Designing a minibinder for a bacterial thioesterase

Our target was a 4-hydroxybenzoyl-CoA thioesterase family protein from Moellerella wisconsensis.

Target sequence: MASQIKVIGYHIDVFGHVNNARYLEFYEMERWAWLDKNQLKEWMMQNKIAMVAVNINVNYRIGAILGDQLTISSSIQKIGQKSAICYQQITRERNQTKELVSDAAITFVFIDLITNKALPITDKLRQILDLNDEN

Starting binder sequence: SDEVEEELVRKIRAIYSEIGVDVSEEQARSKLRRHYALARRYYGEGMSLEEAMILMLLWSLPS

Predicted starting complex, target first:
């Protein structure tokens, strides 16, 4: 699953590159779009479970510029006992070459909204996460 | 209502405390208002309290 954004003047800082804060916004928008299209959202709402990001590690590798067409993608990289890692990438195409503009690792946990306690990632939840990782 | 907002602020703080992050009332309120506006843009009006909590906390970054 991926989102597309064209770089316009709104995104550009004084040095002619996309501001780092804009990359974080692009990542967040892609996560919302990803969640909107899959079973995980419905399962969490039915079971009163929240997904909470506890950390993000972002790499800014190439300064995107005006007119670049950015593709933002998401996948589940690792599923532990009580946390998981979502890996996100931003790529651009230039002269038919795909370049890695940025990537990010988001660590998240699931919280029971009734008890406010962190939940283990059970086999059922692993199965749902694996299904949502498919395009 | 203001009472619903205060309940959500307390809930957000409790959830972040569970994962070891101490957020102020002001920080929690800011997160609530920002993410609720975003959620409404995607899912429309008529959202329940629980739905708003789920969507607001999903993929949110600590800070």
């Amino acid at each position: 699953m991926a989102s597309q954004i064209k770089v316009i003047g709104y995104h550009i800082d004084v040095f002619g590159h996309v501001n780092n804060a804009r990359y974080l916004e692009f990542y967040e928008m892609e996560r919302w779009a990803w969640l909107d299209k899959n079973q995980l959202k419905e399962w969490m709402m039915q079971n009163k479970i929240a997904m909470v990001a506890v950390n993000i590690n972002v790499n800014y590798r190439i300064g995107a510029i005006l007119g670049d067409q950015l593709t933002i993608s998401s996948s589940i990289q690792k599923i532990g006992q009580k946390s998981a890692i979502c890996y996100q990438q931003i790529t651009r195409e230039r002269n038919q070459t795909k370049e890695l503009v940025s990537d990010a690792a988001i660590t998240f946990v699931f919280i029971d909204l009734i008890t406010n306690k962190a939940l283990p990632i059970t086999d059922k939840l692993r199965q749902i996460l694996d299904l949502n990782d498919e395009n | 209502s203001d009472e619903v907002e205060e309940e959500l602020v307390r809930k957000i703080r409790a959830i972040y405390s569970e994962i070891g992050v101490d957020v102020s009332e002001e920080q929690a309120r800011s997160k609530l208002r920002r993410h609720y506006a975003l959620a409404r843009r995607y899912y429309g009006e008529g959202m329940s309290l629980e739905e708003a909590m789920i969507l607001m906390l999903l993929w949110s970054l600590p800070s």

All the structures and outcomes here were computed by a prediction model rather than measured, so real binding may differ.

The first candidate, E18Q+E50Q+W59Q, ranked lower than the starting design. Binder E18 had hydrogen-bonded to the backbone of target A118, E50 had formed a salt bridge with target K48, and W59 had rested against target R31, W34 and M51. The glutamines removed two charges and a large aromatic ring, but the model could not place this binder reliably, so we cannot say which loss mattered.

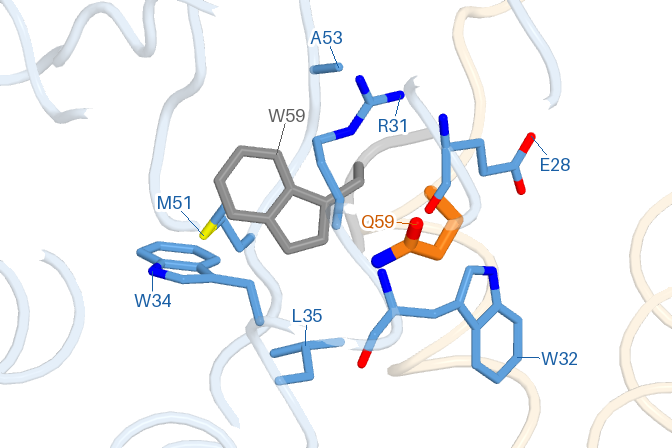
W59Q is shown with the old side chain in gray, the new one in orange, and target residues including R31, W34 and M51 in blue. Each close-up shows one of several predicted models, with close polar atoms joined by dashes; the text counts only contacts that most of the models share.

Next came I15L+I54Y, which scored far below the start. Binder I15 had touched target I111, while I54 sat among target M44, M45 and L113. A bulky, partly polar tyrosine may fit that greasy patch poorly, though the predicted complex was too uncertain to tell, and the leucine could share the blame.

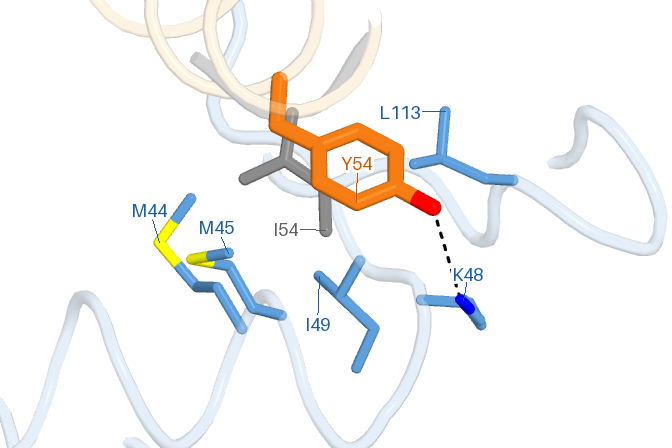
I54Y is shown among target M44, M45 and L113.

K11F, on its own, was predicted to impair binding severely. This lysine in the binder's first helix had hydrogen-bonded to target N116 and the backbone of target L113. A phenylalanine side chain can make neither bond, which may explain why no dependable binding arrangement emerged.

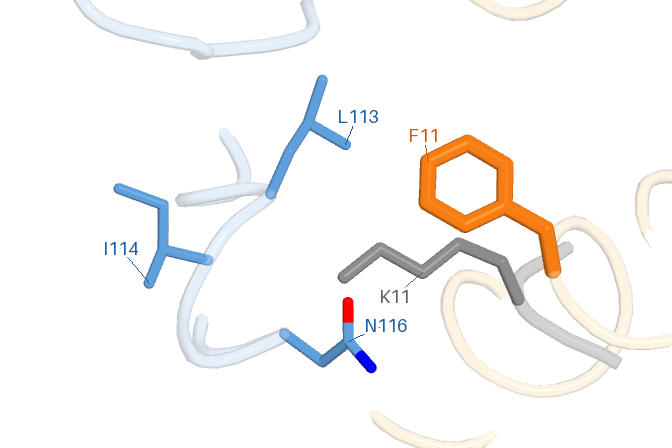
K11F appears beside target L113, I114 and N116.

With E18L+L57M+L58Y, the binder was predicted to bind more weakly, and its placement was unclear. Binder L57 had only grazed the target, whereas L58 had nestled against target L35 and M51. Crowding at position 58 is one possible cause, and losing the hydrogen bond from E18 to target A118 is another.

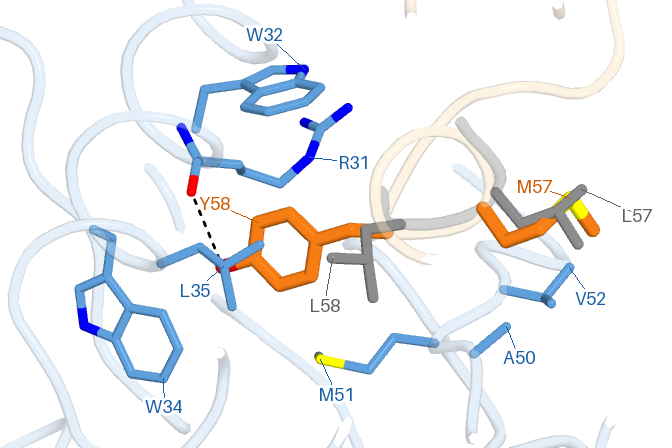
L58Y and L57M are drawn near target L35, A50, M51 and V52.

The single substitution E50Y was predicted to improve binding, and it became the running best. This third-helix position traded its salt bridge with target K48 for light contact with target K48 and L113, which hardly explains a gain. The benefit may have come from the binder settling differently: some packing was lost elsewhere, but L57 gained a backbone hydrogen bond with target A53, and L58 reached target F108.

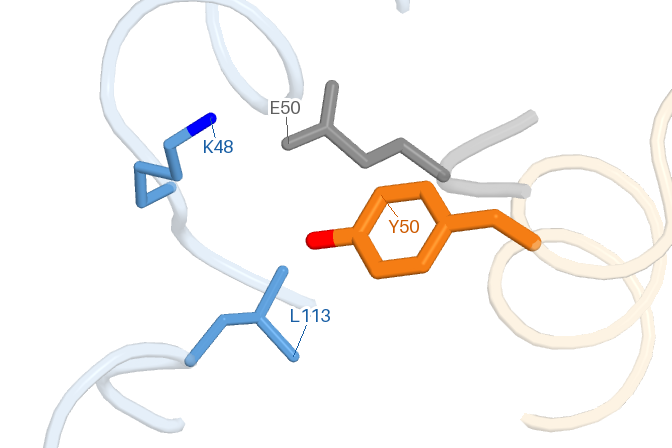
E50Y is shown near target K48 and L113, with the old binder laid onto the new pose.

Adding I19V+Y42R left the ranking about the same, so neither was kept. The binder's valine held on to target V54 and added V109. In the second helix, Y42 had no consistent contact in the running best, while arginine lay against target W32 and formed a salt bridge with target D36. Notice that extra contacts did not guarantee a gain.

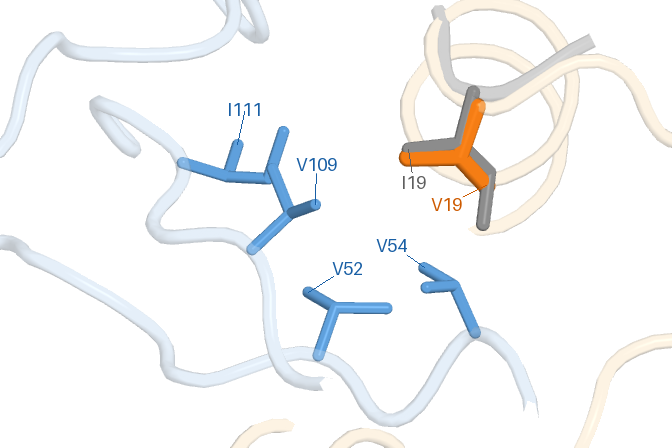
I19V is shown with target V52, V54, V109 and I111.

M53H+L58K ranked far lower than the running best. Binder M53 had merely brushed target L113, but L58 had been tucked against target L35, M51 and F108. Putting a charge among those nonpolar side chains seems the likelier problem, although the substitutions came together and gave no trustworthy structure.

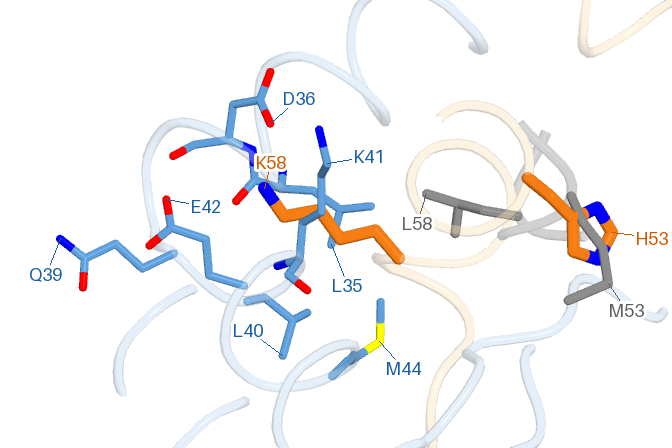
L58K and M53H are shown with target residues including L35, L40 and M44, the variant laid onto the earlier design's pose.

Then came Y42R+W59F, which was predicted to boost binding and was carried forward. Binder R42 again engaged target W32 and D36. W59 had touched target W32 and made a backbone hydrogen bond to target R31; the smaller phenylalanine fitted against target E28, R31, W32 and L35. Because the arginine had brought no gain alongside I19V, it is tempting to credit the ring, but W59F was never tried alone.

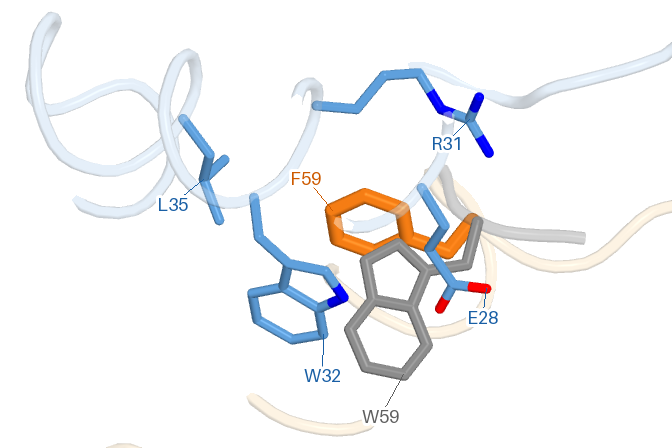
W59F appears with target E28, R31, W32 and L35.

K11I+Y50E scored below this new running best. Isoleucine gave up the lysine's hydrogen bonds to target L113 and N116 and scarcely reached N116. Glutamate at binder position 50 recovered the salt bridge with target K48, at the expense of the tyrosine's contact with target M45 in the running best. Given the earlier single substitutions at these positions, either could have contributed.

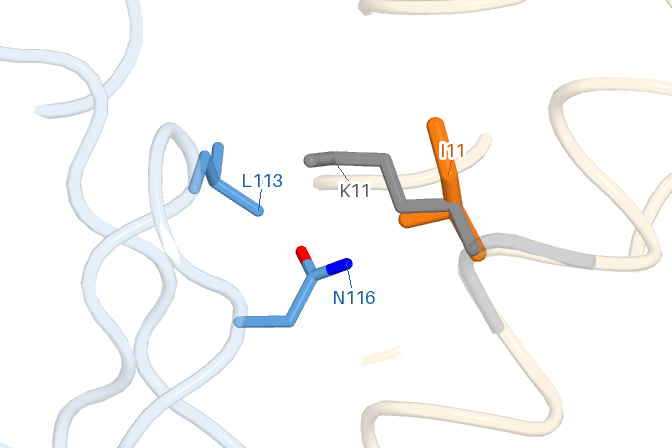
K11I is drawn beside target L113 and N116.

The candidate S17A+I19V+H35Y was predicted to bind more tightly, and all three substitutions entered the running best. Binder position 17 had no lasting target contact before or after, and V19 again added target V109 to V54. H35 had by now no stable partner, whereas tyrosine hydrogen-bonded to target E28 and leaned on target W32. A longer aromatic side chain with a hydroxyl tip plausibly suits that pair, though its share of the gain was not isolated.

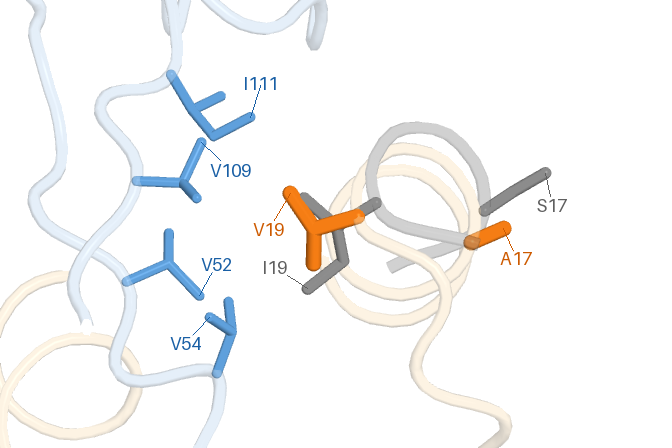
I19V and S17A are shown with target V52, V54, V109 and I111.

A14F made no appreciable difference to predicted binding and was set aside. Both alanine and phenylalanine only skimmed target N116, so the added bulk on the binder's first helix apparently found little to grip.

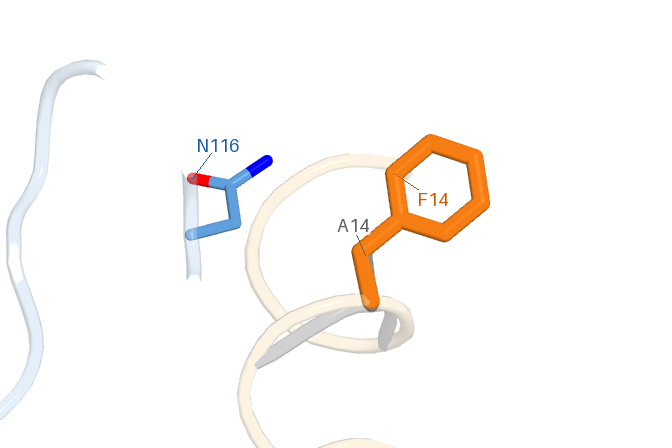
A14F is shown next to target N116.

E18D+R42Y+Y50E was predicted to diminish binding sharply. The shorter aspartate kept its salt bridge with target K117 and its hydrogen bond to target A118, but no longer packed against target I111 and A118. Binder Y42 touched target W32 and D36 without the arginine's salt bridge, and E50 returned to target K48. Several modest losses may have added up.

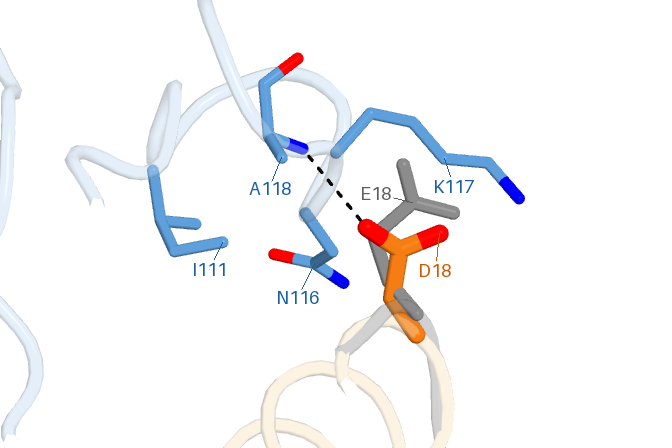
E18D appears among target I111, N116, K117 and A118.

K11Y ranked lower than the running best. Tyrosine reproduced the lysine's hydrogen bonds and packing with target L113 and N116, so the local contacts do not explain the result. Nearby, however, binder I15 lost contact with target N116 and E18 stopped packing against target A118, suggesting that the ring disturbed the seating of the first helix.

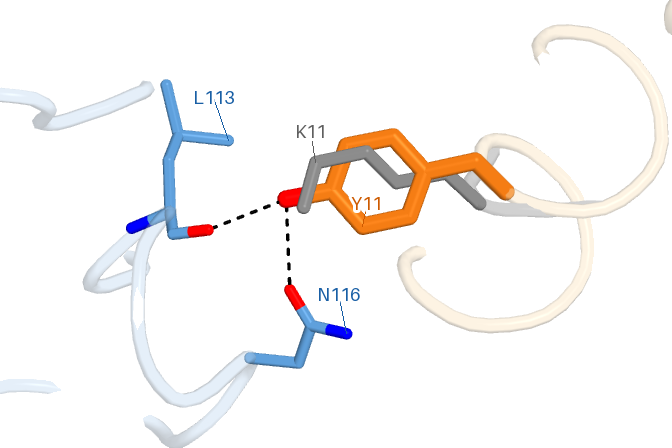
K11Y is shown with target L113 and N116.

L57F scored about level with the running best and was not retained. Like leucine, the binder's phenylalanine lay on target V52 and kept the backbone hydrogen bond with target A53. It also reached target A50, and binder L55 picked up target M45, without evident benefit.

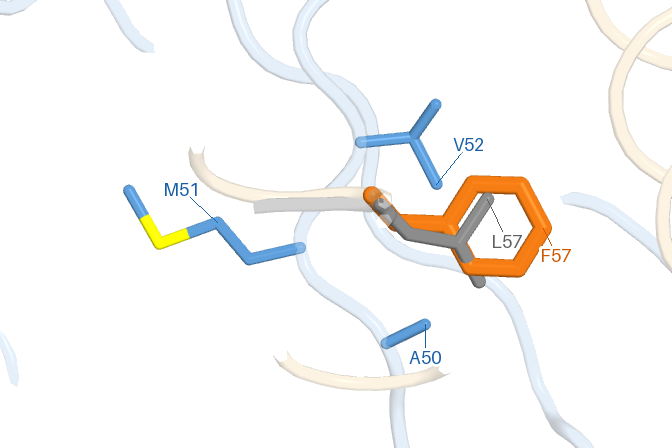
L57F is drawn alongside target A50, M51 and V52.

For Y16F+R42Y, the prediction was weaker binding. Without its hydroxyl, binder residue 16 made only slight contact with target V52, against which it had packed. Tyrosine at position 42 kept target W32 but lost the salt bridge to target D36. Either change might be responsible, and a new salt bridge between binder E51 and target K41 evidently did not compensate.

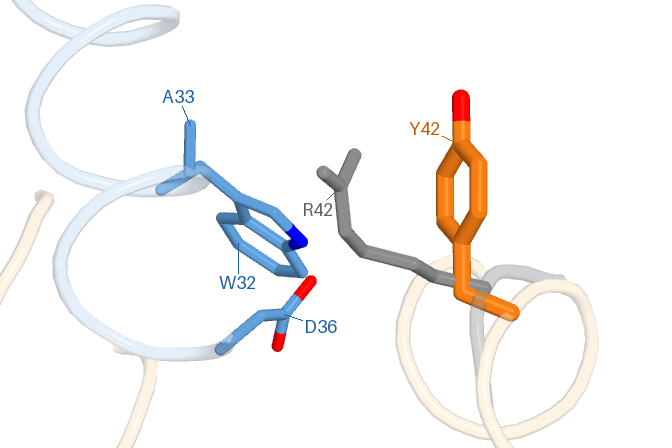
R42Y appears beside target W32, A33 and D36.

Y35V+L57W scored far below the running best. The binder's valine still touched target W32 but could not hydrogen-bond to target E28. Tryptophan spread over target A50, M51 and V52, while the backbone hydrogen bonds from binder 57 to target A53 and from binder 58 to target M51 disappeared. Since phenylalanine had been tolerated, the larger ring may have pushed the backbones apart, though the change at position 35 could also have mattered.

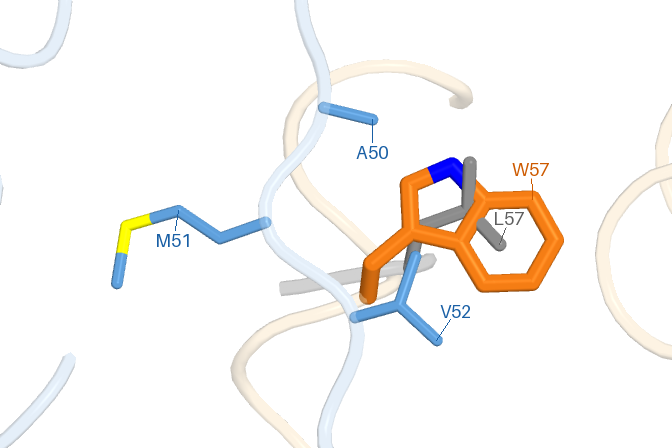
L57W is shown with target A50, M51 and V52.

The best design overall therefore carried S17A+I19V+H35Y+Y42R+E50Y+W59F. It ranked far higher than the start, and its interface was predicted with confidence.

Final binder sequence: SDEVEEELVRKIRAIYAEVGVDVSEEQARSKLRRYYALARRRYGEGMSLYEAMILMLLFSLPS

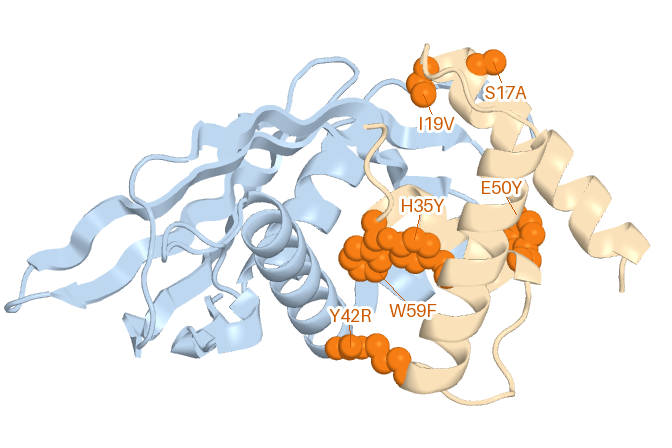
The whole final complex is shown with the target in pale blue, the binder in pale orange, and side chains that differ from the start as orange spheres.

So what does this target want from a binder? Along the first helix, the predictions favored lysine at 11, bonding to target L113 and N116, and glutamate at 18, long enough to pack against target I111 while pairing with target K117. Beside them, binder I15, Y16 and V19 covered the nonpolar target residues V52, V54, V109 and I111. In the second helix, the favored designs combined packing with polar bonds: Y35, R42 and Y43 all lay against target W32 while bonding to target E28 or D36.

In the third helix, the predictions favored tyrosine over glutamate at 50, despite the lost salt bridge, and hydrophobic side chains at I54, L55, L57, L58 and F59, with the backbone at 57 and 58 close enough to bond to the target's strand. They argued most directly against aromatic replacements for binder K11. From combined substitutions, and so less surely, they also argued against charge at 58, tyrosine at 54 or 58, tryptophan at 57, and shortening or neutralizing E18. Phenylalanine at 14 or 57 brought no predicted advantage.